The target is a bacterial (S)-ureidoglycine aminohydrolase cupin domain-containing protein, possibly just one domain of it.

Target sequence: MTAPAYSTSVDSDAYEPFEAGVVNWLRQDDDVAAGIWVCRPEEQPGIHEAEFEKNETIYIIEGRVRVEIVGGETYELGPGDSAAFVKGTVGRWKVLEAVKEFFVYS

Starting antibody Fv, with heavy (HC) and light (LC) chains each numbered sequentially: VH: QVQLVQSGAEVKKPGSSVKVSCKASGGSSSSGTYIWVRQAPGQGLEWMGRISLMFGITNYAQKFQGRVTITADKSTTTAYMELSSLRSEDTAVYYCARYGNFFKPYESLDWGQGTLVTVSS VL: DIQMTQSPSTLSASVGDRVTITCRASQSVKNGLAWYQQKPGKAPKLLIYKASNLASGVPSRFSGSGSGTEFTLTISSLQPDDFATYYCQQSKTYVYTFGQGTKLEIK

Here is the predicted structure of the unmutated complex.
Amino acid sequence: MTAPAYSTSVDSDAYEPFEAGVVNWLRQDDDVAAGIWVCRPEEQPGIHEAEFEKNETIYIIEGRVRVEIVGGETYELGPGDSAAFVKGTVGRWKVLEAVKEFFVYS
Amino acid sequence: QVQLVQSGAEVKKPGSSVKVSCKASGGSSSSGTYIWVRQAPGQGLEWMGRISLMFGITNYAQKFQGRVTITADKSTTTAYMELSSLRSEDTAVYYCARYGNFFKPYESLDWGQGTLVTVSS
Amino acid sequence: DIQMTQSPSTLSASVGDRVTITCRASQSVKNGLAWYQQKPGKAPKLLIYKASNLASGVPSRFSGSGSGTEFTLTISSLQPDDFATYYCQQSKTYVYTFGQGTKLEIK
């Protein structure tokens, strides 16, 4: 019996097209989806408002995003910053500088 | 489960345009990538383009660049494909399909029933 | 655009045979390769995604292998329902190119 193990790298060429930008998936199962998202501002033009269907935890590896929480504060996240959004949060997102983001949906 | 219903068959003259719709119904989703694929009689599948429903971002096959416009209406979960400057070789069945799982794209794909477009002189 | 080339164009086989269809990409698509089955008058059906993963509800006699530029679809024991045309499609880039198809006919 082998316990599952997962690994990936920002430098992997396993990225595939996503709704906007590309994703290098670390894990995609029913409970958890995780990976590295890469997106340039022109690949997600304008501001995107979305309600989270799952909890999302992120860490910004490179670049910069702005997140306006509906009914709350605005955050600008750059390299080294982490954030977590509980299921049901509605955010307005804008990619400010080409981003590499590690994310976990849980 | 999502069902994709396309608009009905059309007969067009060369030089005109056609706009085919693709409406998602049943198990609803406000996200997903729609693709358009055509198949001329007796020929293989030919990918035309895609649109991200949530973001409105499009990409087109080089062959159709400049003649195809793909749009979407997020509020009605409907994608549209418009092909202009029609020629007889554009006679084909036009399919839409949808990758609807945001967390597991490419693992499943729902197809519309196809729309026959006939271009005759 | 990445070009996808299938071989053979037509394949004749009998029920119970093991058949193999190949697909070659003009440049590496890593594992971003899907296989589809299509019967006359019907929309295509997804069989294999990401080179080797069986789509839901697809019989286990179908399998996919390969990575990079060369990929294989195998049917281990051909059934009557398997006579159809098969297509590969790459999904590594935003332009999801299809191969030209392989028609599998009854011998």

All structures here are computed, and every binding outcome is a prediction drawn from them rather than a measurement.

## Mutant 1: LC Ser91

The mutant with aspartate in place of LC Ser91 is predicted to be a far weaker binder than the parent sequence. This CDR-L3 serine only grazes the target's Glu16 and Pro17, and with aspartate no reliable complex emerges. A negative charge so near Glu16 is a plausible cause.

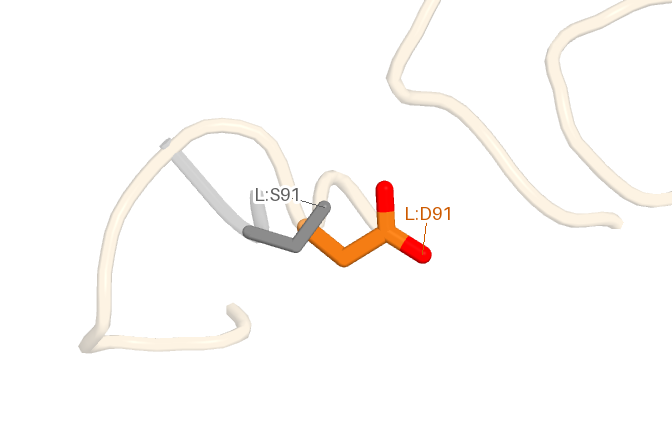
Aspartate in place of LC Ser91, with the old side chain gray and the new one orange; target residues, blue in these close-ups, are too distant to appear. Here and below, any dashes link polar atoms that lie close in one sampled model; the text counts only contacts that most of the models share.

## Mutant 2: HC Phe103

With tyrosine in place of HC Phe103, predicted affinity is similar to that of the parent sequence. The CDR-H3 phenylalanine rests against the target's Ala33, Glu53, Lys54 and Tyr105, while its backbone hydrogen-bonds to Gln28. Tyrosine gives up the Glu53 contact, keeps the rest and adds a hydrogen bond to the Lys54 backbone. The shared aromatic ring seems to matter more than the hydroxyl.

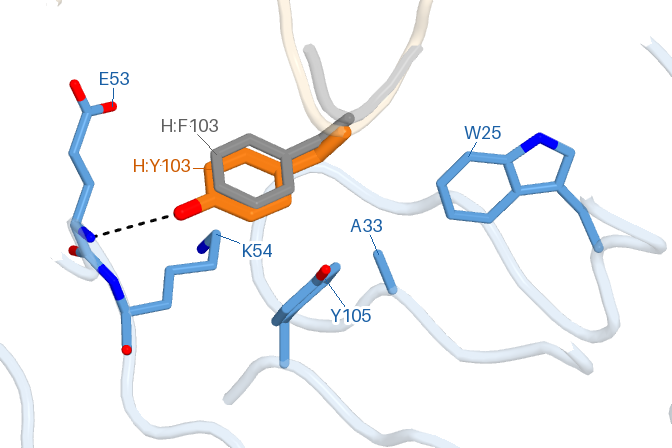
Tyrosine in place of HC Phe103, with the target's Trp25, Ala33, Glu53, Lys54 and Tyr105.

## Mutant 3: HC Phe102

The model suggests that tryptophan in place of HC Phe102 leaves affinity lower than before. Phenylalanine in this CDR-H3 position nestles against the target's Phe18, Glu19 and Tyr105, whereas the mutant cannot be placed with confidence. The larger indole may not fit that space.

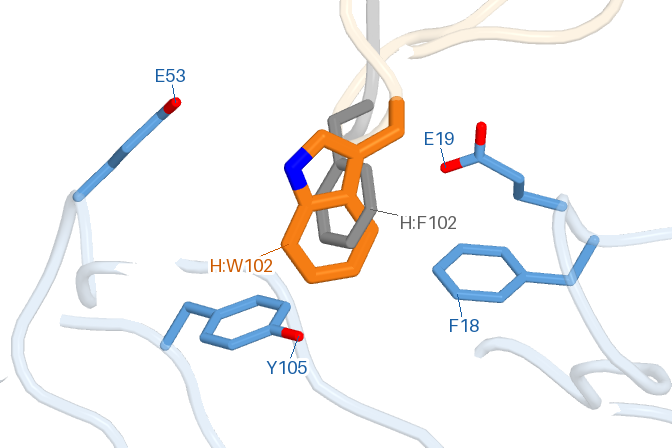
Tryptophan in place of HC Phe102, with the target's Phe18, Glu19, Glu53 and Tyr105.

## Mutant 4: HC Ser31 and Ile57

The mutant with lysine in place of HC Ser31 and valine in place of HC Ile57 is a stronger predicted binder than the parent sequence. In CDR-H1, serine has no lasting contact, but lysine reaches the target's Glu53 and hydrogen-bonds to its Glu51 backbone. In CDR-H2, isoleucine leans on the target's Ala20, Glu43 and Pro45, while the shorter valine only brushes Glu19, Ala20 and Glu43. A hydrogen bond to the target's Glu19 also passes from the HC Gly32 backbone to HC Thr33.

Lysine should suit this acidic patch, though neither mutation is tested alone. Both enter the parent sequence.

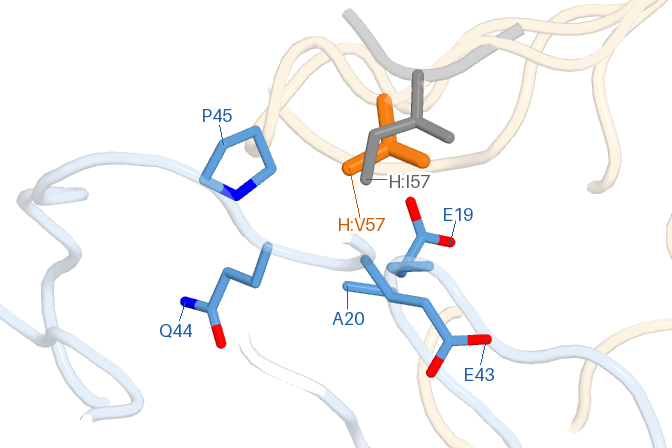
Valine in place of HC Ile57, with the target's Glu19, Ala20, Glu43, Gln44 and Pro45.

## Mutant 5: HC Gly32 and LC Tyr96

With alanine in place of HC Gly32 and isoleucine in place of LC Tyr96, computed affinity is far lower. The CDR-H1 glycine lightly touches the target's Glu19, and the CDR-L3 tyrosine lies against its Pro17. The mutant has no dependable binding geometry. Restricting the glycine's backbone or removing the ring from beside the proline could each be responsible.

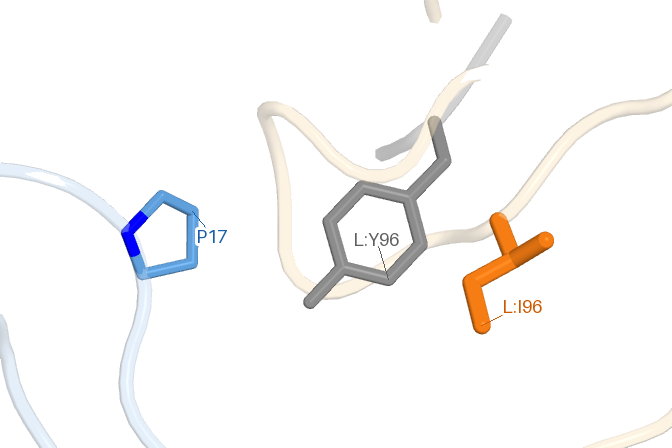
Isoleucine in place of LC Tyr96, with the target's Pro17.

## Mutant 6: HC Ser52

The model suggests that arginine in place of HC Ser52 leaves affinity far lower than before. This CDR-H2 serine fits against the target's Glu19 and hydrogen-bonds to it. With arginine, the antibody's placement becomes uncertain. Although the charge complements glutamate, the site probably lacks room for so long a side chain.

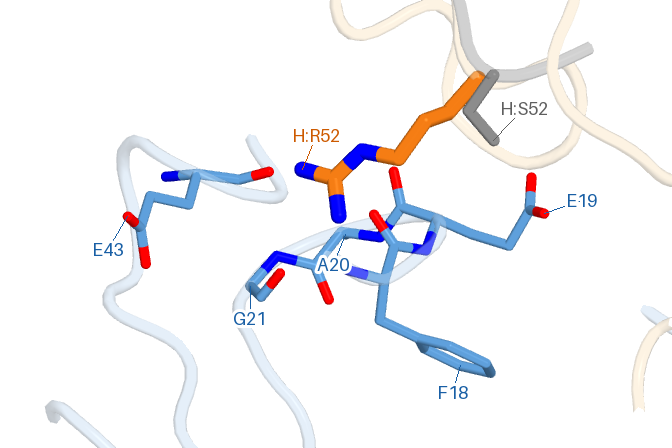
Arginine in place of HC Ser52, overlaid on the parent sequence's pose, with the target's Phe18, Glu19, Ala20, Gly21 and Glu43.

## Mutant 7: HC Lys31 and Tyr106

The mutant with phenylalanine in place of HC Lys31 and asparagine in place of HC Tyr106 is predicted to bind more weakly than the parent sequence. Phenylalanine still meets the target's Glu53 but loses the hydrogen bond to its Glu51 backbone. In CDR-H3, tyrosine covers the target's Glu16 and bonds to its Pro17 backbone, while asparagine merely skims Glu16. LC Tyr94 also loses contact with the target's Val22.

New hydrogen bonds from HC Ser28 to the target's Glu53, and from HC Gly32 and Ser52 to its Glu19, apparently fail to compensate. Either mutation could account for the decline.

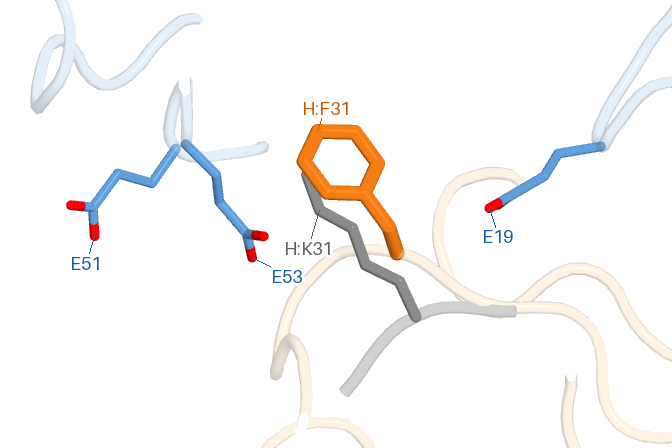
Phenylalanine in place of HC Lys31, with the target's Glu19, Glu51 and Glu53.

## Mutant 8: LC Gly32

With asparagine in place of LC Gly32, predicted affinity is higher than for the parent sequence. The CDR-L1 glycine makes no consistent contact, whereas asparagine hydrogen-bonds to the target's Glu16. An amide donor suits that carboxylate and seems to outweigh a lost hydrogen bond between LC Lys50 and the target's Gln28. This mutation is carried forward.

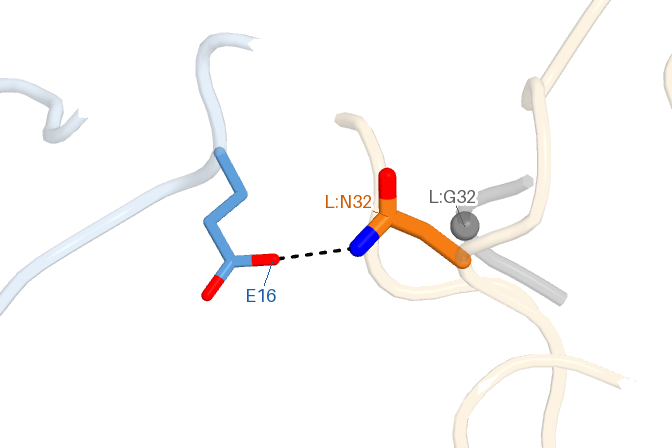
Asparagine in place of LC Gly32, with the target's Glu16.

## Mutant 9: HC Phe55

The model suggests that lysine in place of HC Phe55 leaves affinity about where it was. The CDR-H2 ring contacts the target's Glu19, Ala20, Gln44 and His48. Lysine retains all but Ala20 and hydrogen-bonds to Gln44, so its long aliphatic stem may stand in for the ring. The parent sequence keeps phenylalanine.

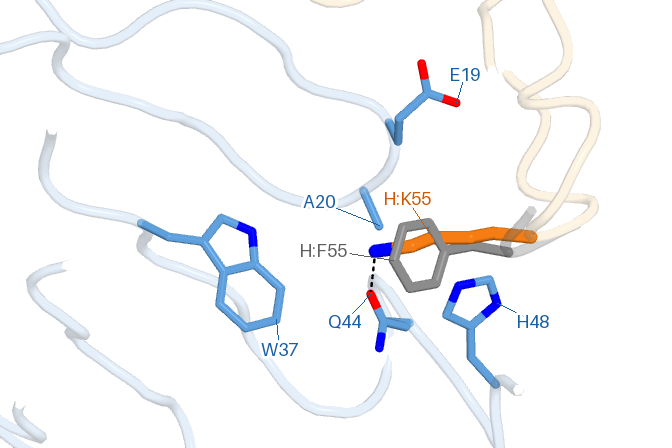
Lysine in place of HC Phe55, with the target's Glu19, Ala20, Trp37, Gln44 and His48.

## Mutant 10: LC Asn32 and Tyr96

The mutant with tyrosine in place of LC Asn32 and threonine in place of LC Tyr96 is a weaker predicted binder than the parent sequence. The new tyrosine lies against the target's Ala14 and Glu16, trading the hydrogen bond to Glu16 for one to the Ala14 backbone. Threonine gives up the contact with its Pro17. LC Lys92 also loses its bonds to the target's Asp13 and Tyr15 backbone, and HC Phe102 parts from the target's Tyr105. The disruption is widespread and cannot be assigned to either mutation.

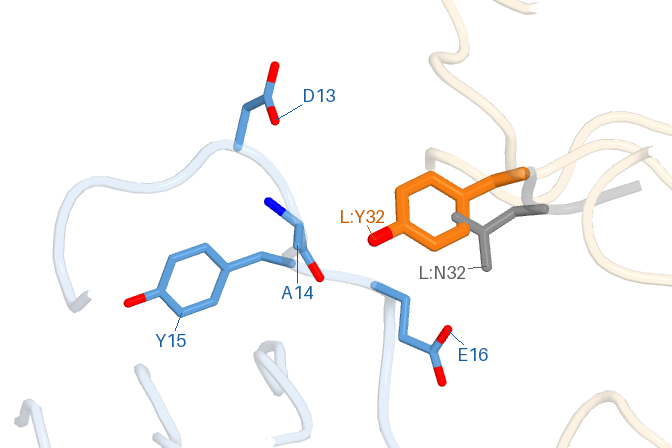
Tyrosine in place of LC Asn32, with the target's Asp13, Ala14, Tyr15 and Glu16.

## Mutant 11: HC Gly32 and Phe102

With leucine in place of HC Gly32 and histidine in place of HC Phe102, modelled affinity is lower. Leucine loses glycine's faint touch on the target's Glu19. Histidine only glances off its Phe18, Glu19, Trp25 and Glu53, without phenylalanine's close fit to Phe18, Glu19 and Tyr105.

CDR-H2 contacts shift too: HC Met54 and Phe55 gain the target's Phe18, HC Arg50 loses its bond to that residue's backbone, and HC Phe55 leaves the target's His48. A smaller, more polar ring may fill the site poorly, but leucine could also be responsible.

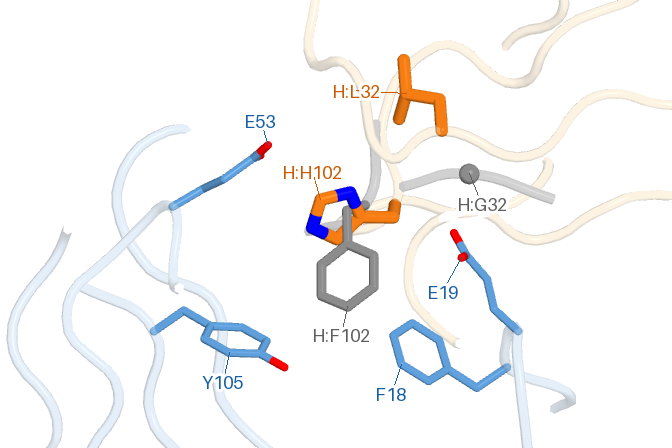
Histidine in place of HC Phe102 and leucine in place of HC Gly32, with the target's Phe18, Glu19, Glu53 and Tyr105.

## Mutant 12: LC Tyr94

The model suggests that phenylalanine in place of LC Tyr94 leaves affinity higher than before. Both CDR-L3 rings sit against the target's Pro17 and Val22, but only tyrosine hydrogen-bonds to its Gly21 backbone and Glu43. The contacts alone do not explain the gain; perhaps those bonds fail to repay the cost of stripping water from the hydroxyl. Phenylalanine joins the parent sequence.

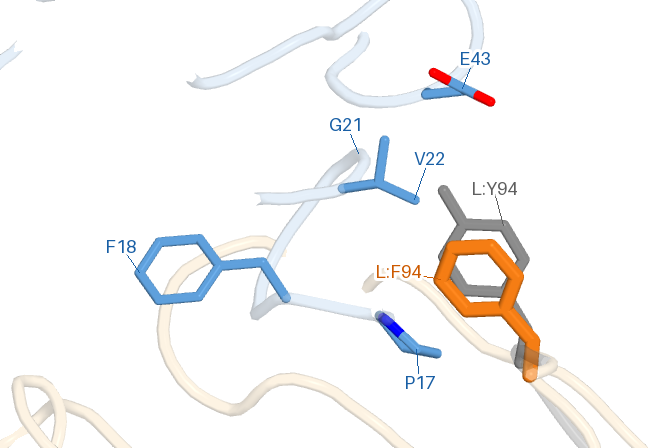
Phenylalanine in place of LC Tyr94, with the target's Pro17, Phe18, Gly21, Val22 and Glu43.

## Mutant 13: LC Val95

The mutant with proline in place of LC Val95 is expected to bind more weakly than the parent sequence. Neither residue holds a contact with the target, but neighboring LC Phe94 loses touch with the target's Val22. Proline's constrained backbone may reshape CDR-L3 and displace that ring.

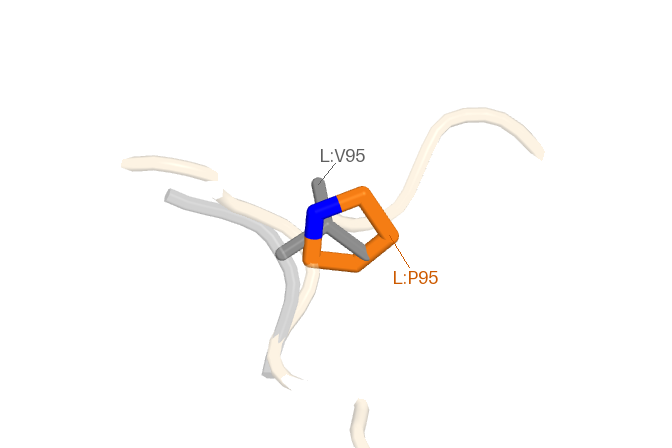
Proline in place of LC Val95, with no target residue near enough to show.

## Mutant 14: LC Lys50

With arginine in place of LC Lys50, predicted affinity is similar to that of the parent sequence. Both form a salt bridge from CDR-L2 to the target's Glu16, suggesting that either positive side chain serves. Lysine stays.

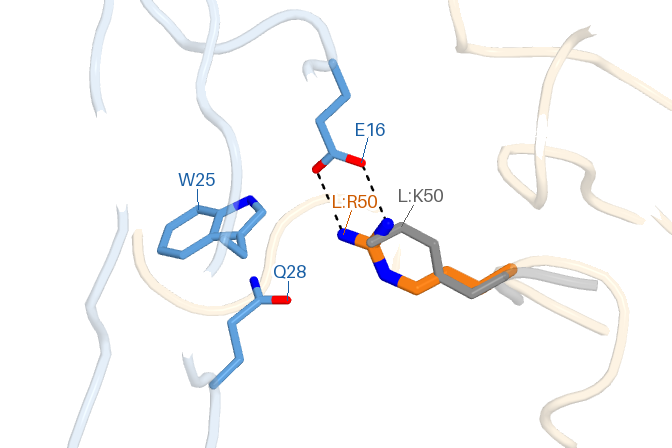
Arginine in place of LC Lys50, with the target's Glu16, Trp25 and Gln28.

## Mutant 15: HC Phe103

The model suggests that tyrosine in place of HC Phe103, now in the updated parent sequence, leaves affinity about where it was. Both residues contact the target's Ala33, Lys54 and Tyr105 and make a backbone hydrogen bond to its Gln28. The hydroxyl finds no partner on the target this time, and phenylalanine stays.

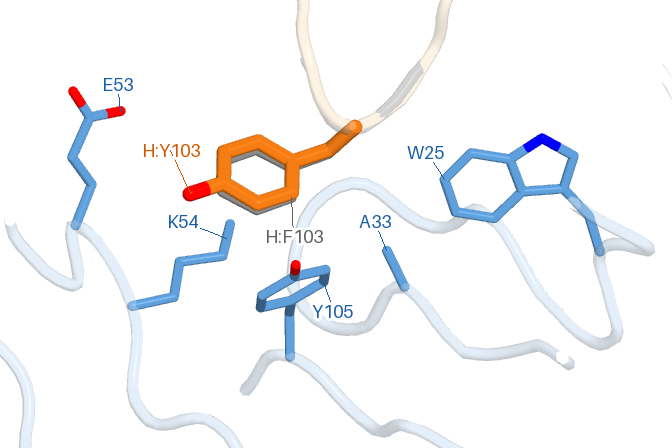
Tyrosine in place of HC Phe103, with the target's Trp25, Ala33, Glu53, Lys54 and Tyr105.

## What the target asks of a binder

The best design is mutant 12, which carries HC Lys31, HC Val57, LC Asn32 and LC Phe94. It is predicted to bind far better than the starting antibody, with a confidently modelled interface.

Final sequence: VH: QVQLVQSGAEVKKPGSSVKVSCKASGGSSSKGTYIWVRQAPGQGLEWMGRISLMFGVTNYAQKFQGRVTITADKSTTTAYMELSSLRSEDTAVYYCARYGNFFKPYESLDWGQGTLVTVSS VL: DIQMTQSPSTLSASVGDRVTITCRASQSVKNNLAWYQQKPGKAPKLLIYKASNLASGVPSRFSGSGSGTEFTLTISSLQPDDFATYYCQQSKTFVYTFGQGTKLEIK

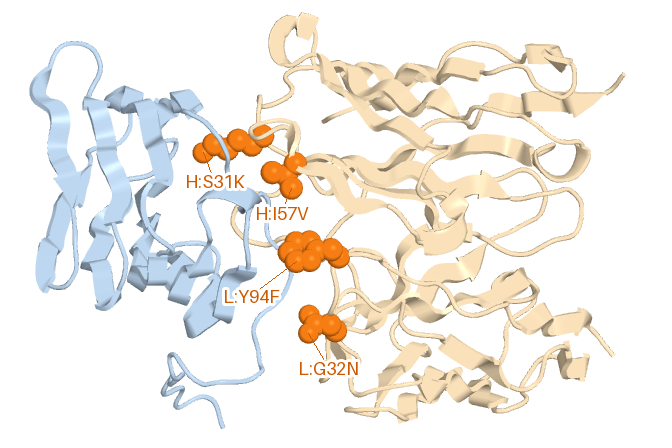
The whole final complex, with the target pale blue, the binder pale orange and side chains that differ from the start as orange spheres.

The predictions favor a binder that grips the target's loop from Asp13 to Gly21 and meets its acidic residues with positive charges or hydrogen-bond donors. LC Lys30 pairs with the target's Asp13, while LC Asn32 and a basic residue at LC position 50 engage its Glu16. HC Thr33, Arg50 and a small Ser52 hold the target's Glu19. Farther out, HC Lys31 lies beside the target's Glu53, and HC Lys104 pairs with its Asp30.

Aromatic rings carry much of the rest. The predictions favor phenylalanine at HC position 102, against the target's Phe18 and Tyr105, and at LC position 94, against its Pro17 and Val22. HC position 103 accepts phenylalanine or tyrosine, and HC position 55 accepts phenylalanine or lysine. HC Gly32, HC Tyr106 and LC Tyr96 look worth keeping, though they are only changed in paired mutations.

The predictions disfavor aspartate at LC position 91, proline at LC position 95, arginine at HC position 52 and tryptophan at HC position 102, which suggests avoiding negative charge near the target's Glu16, distortion of CDR-L3 and extra bulk around the target's Glu19.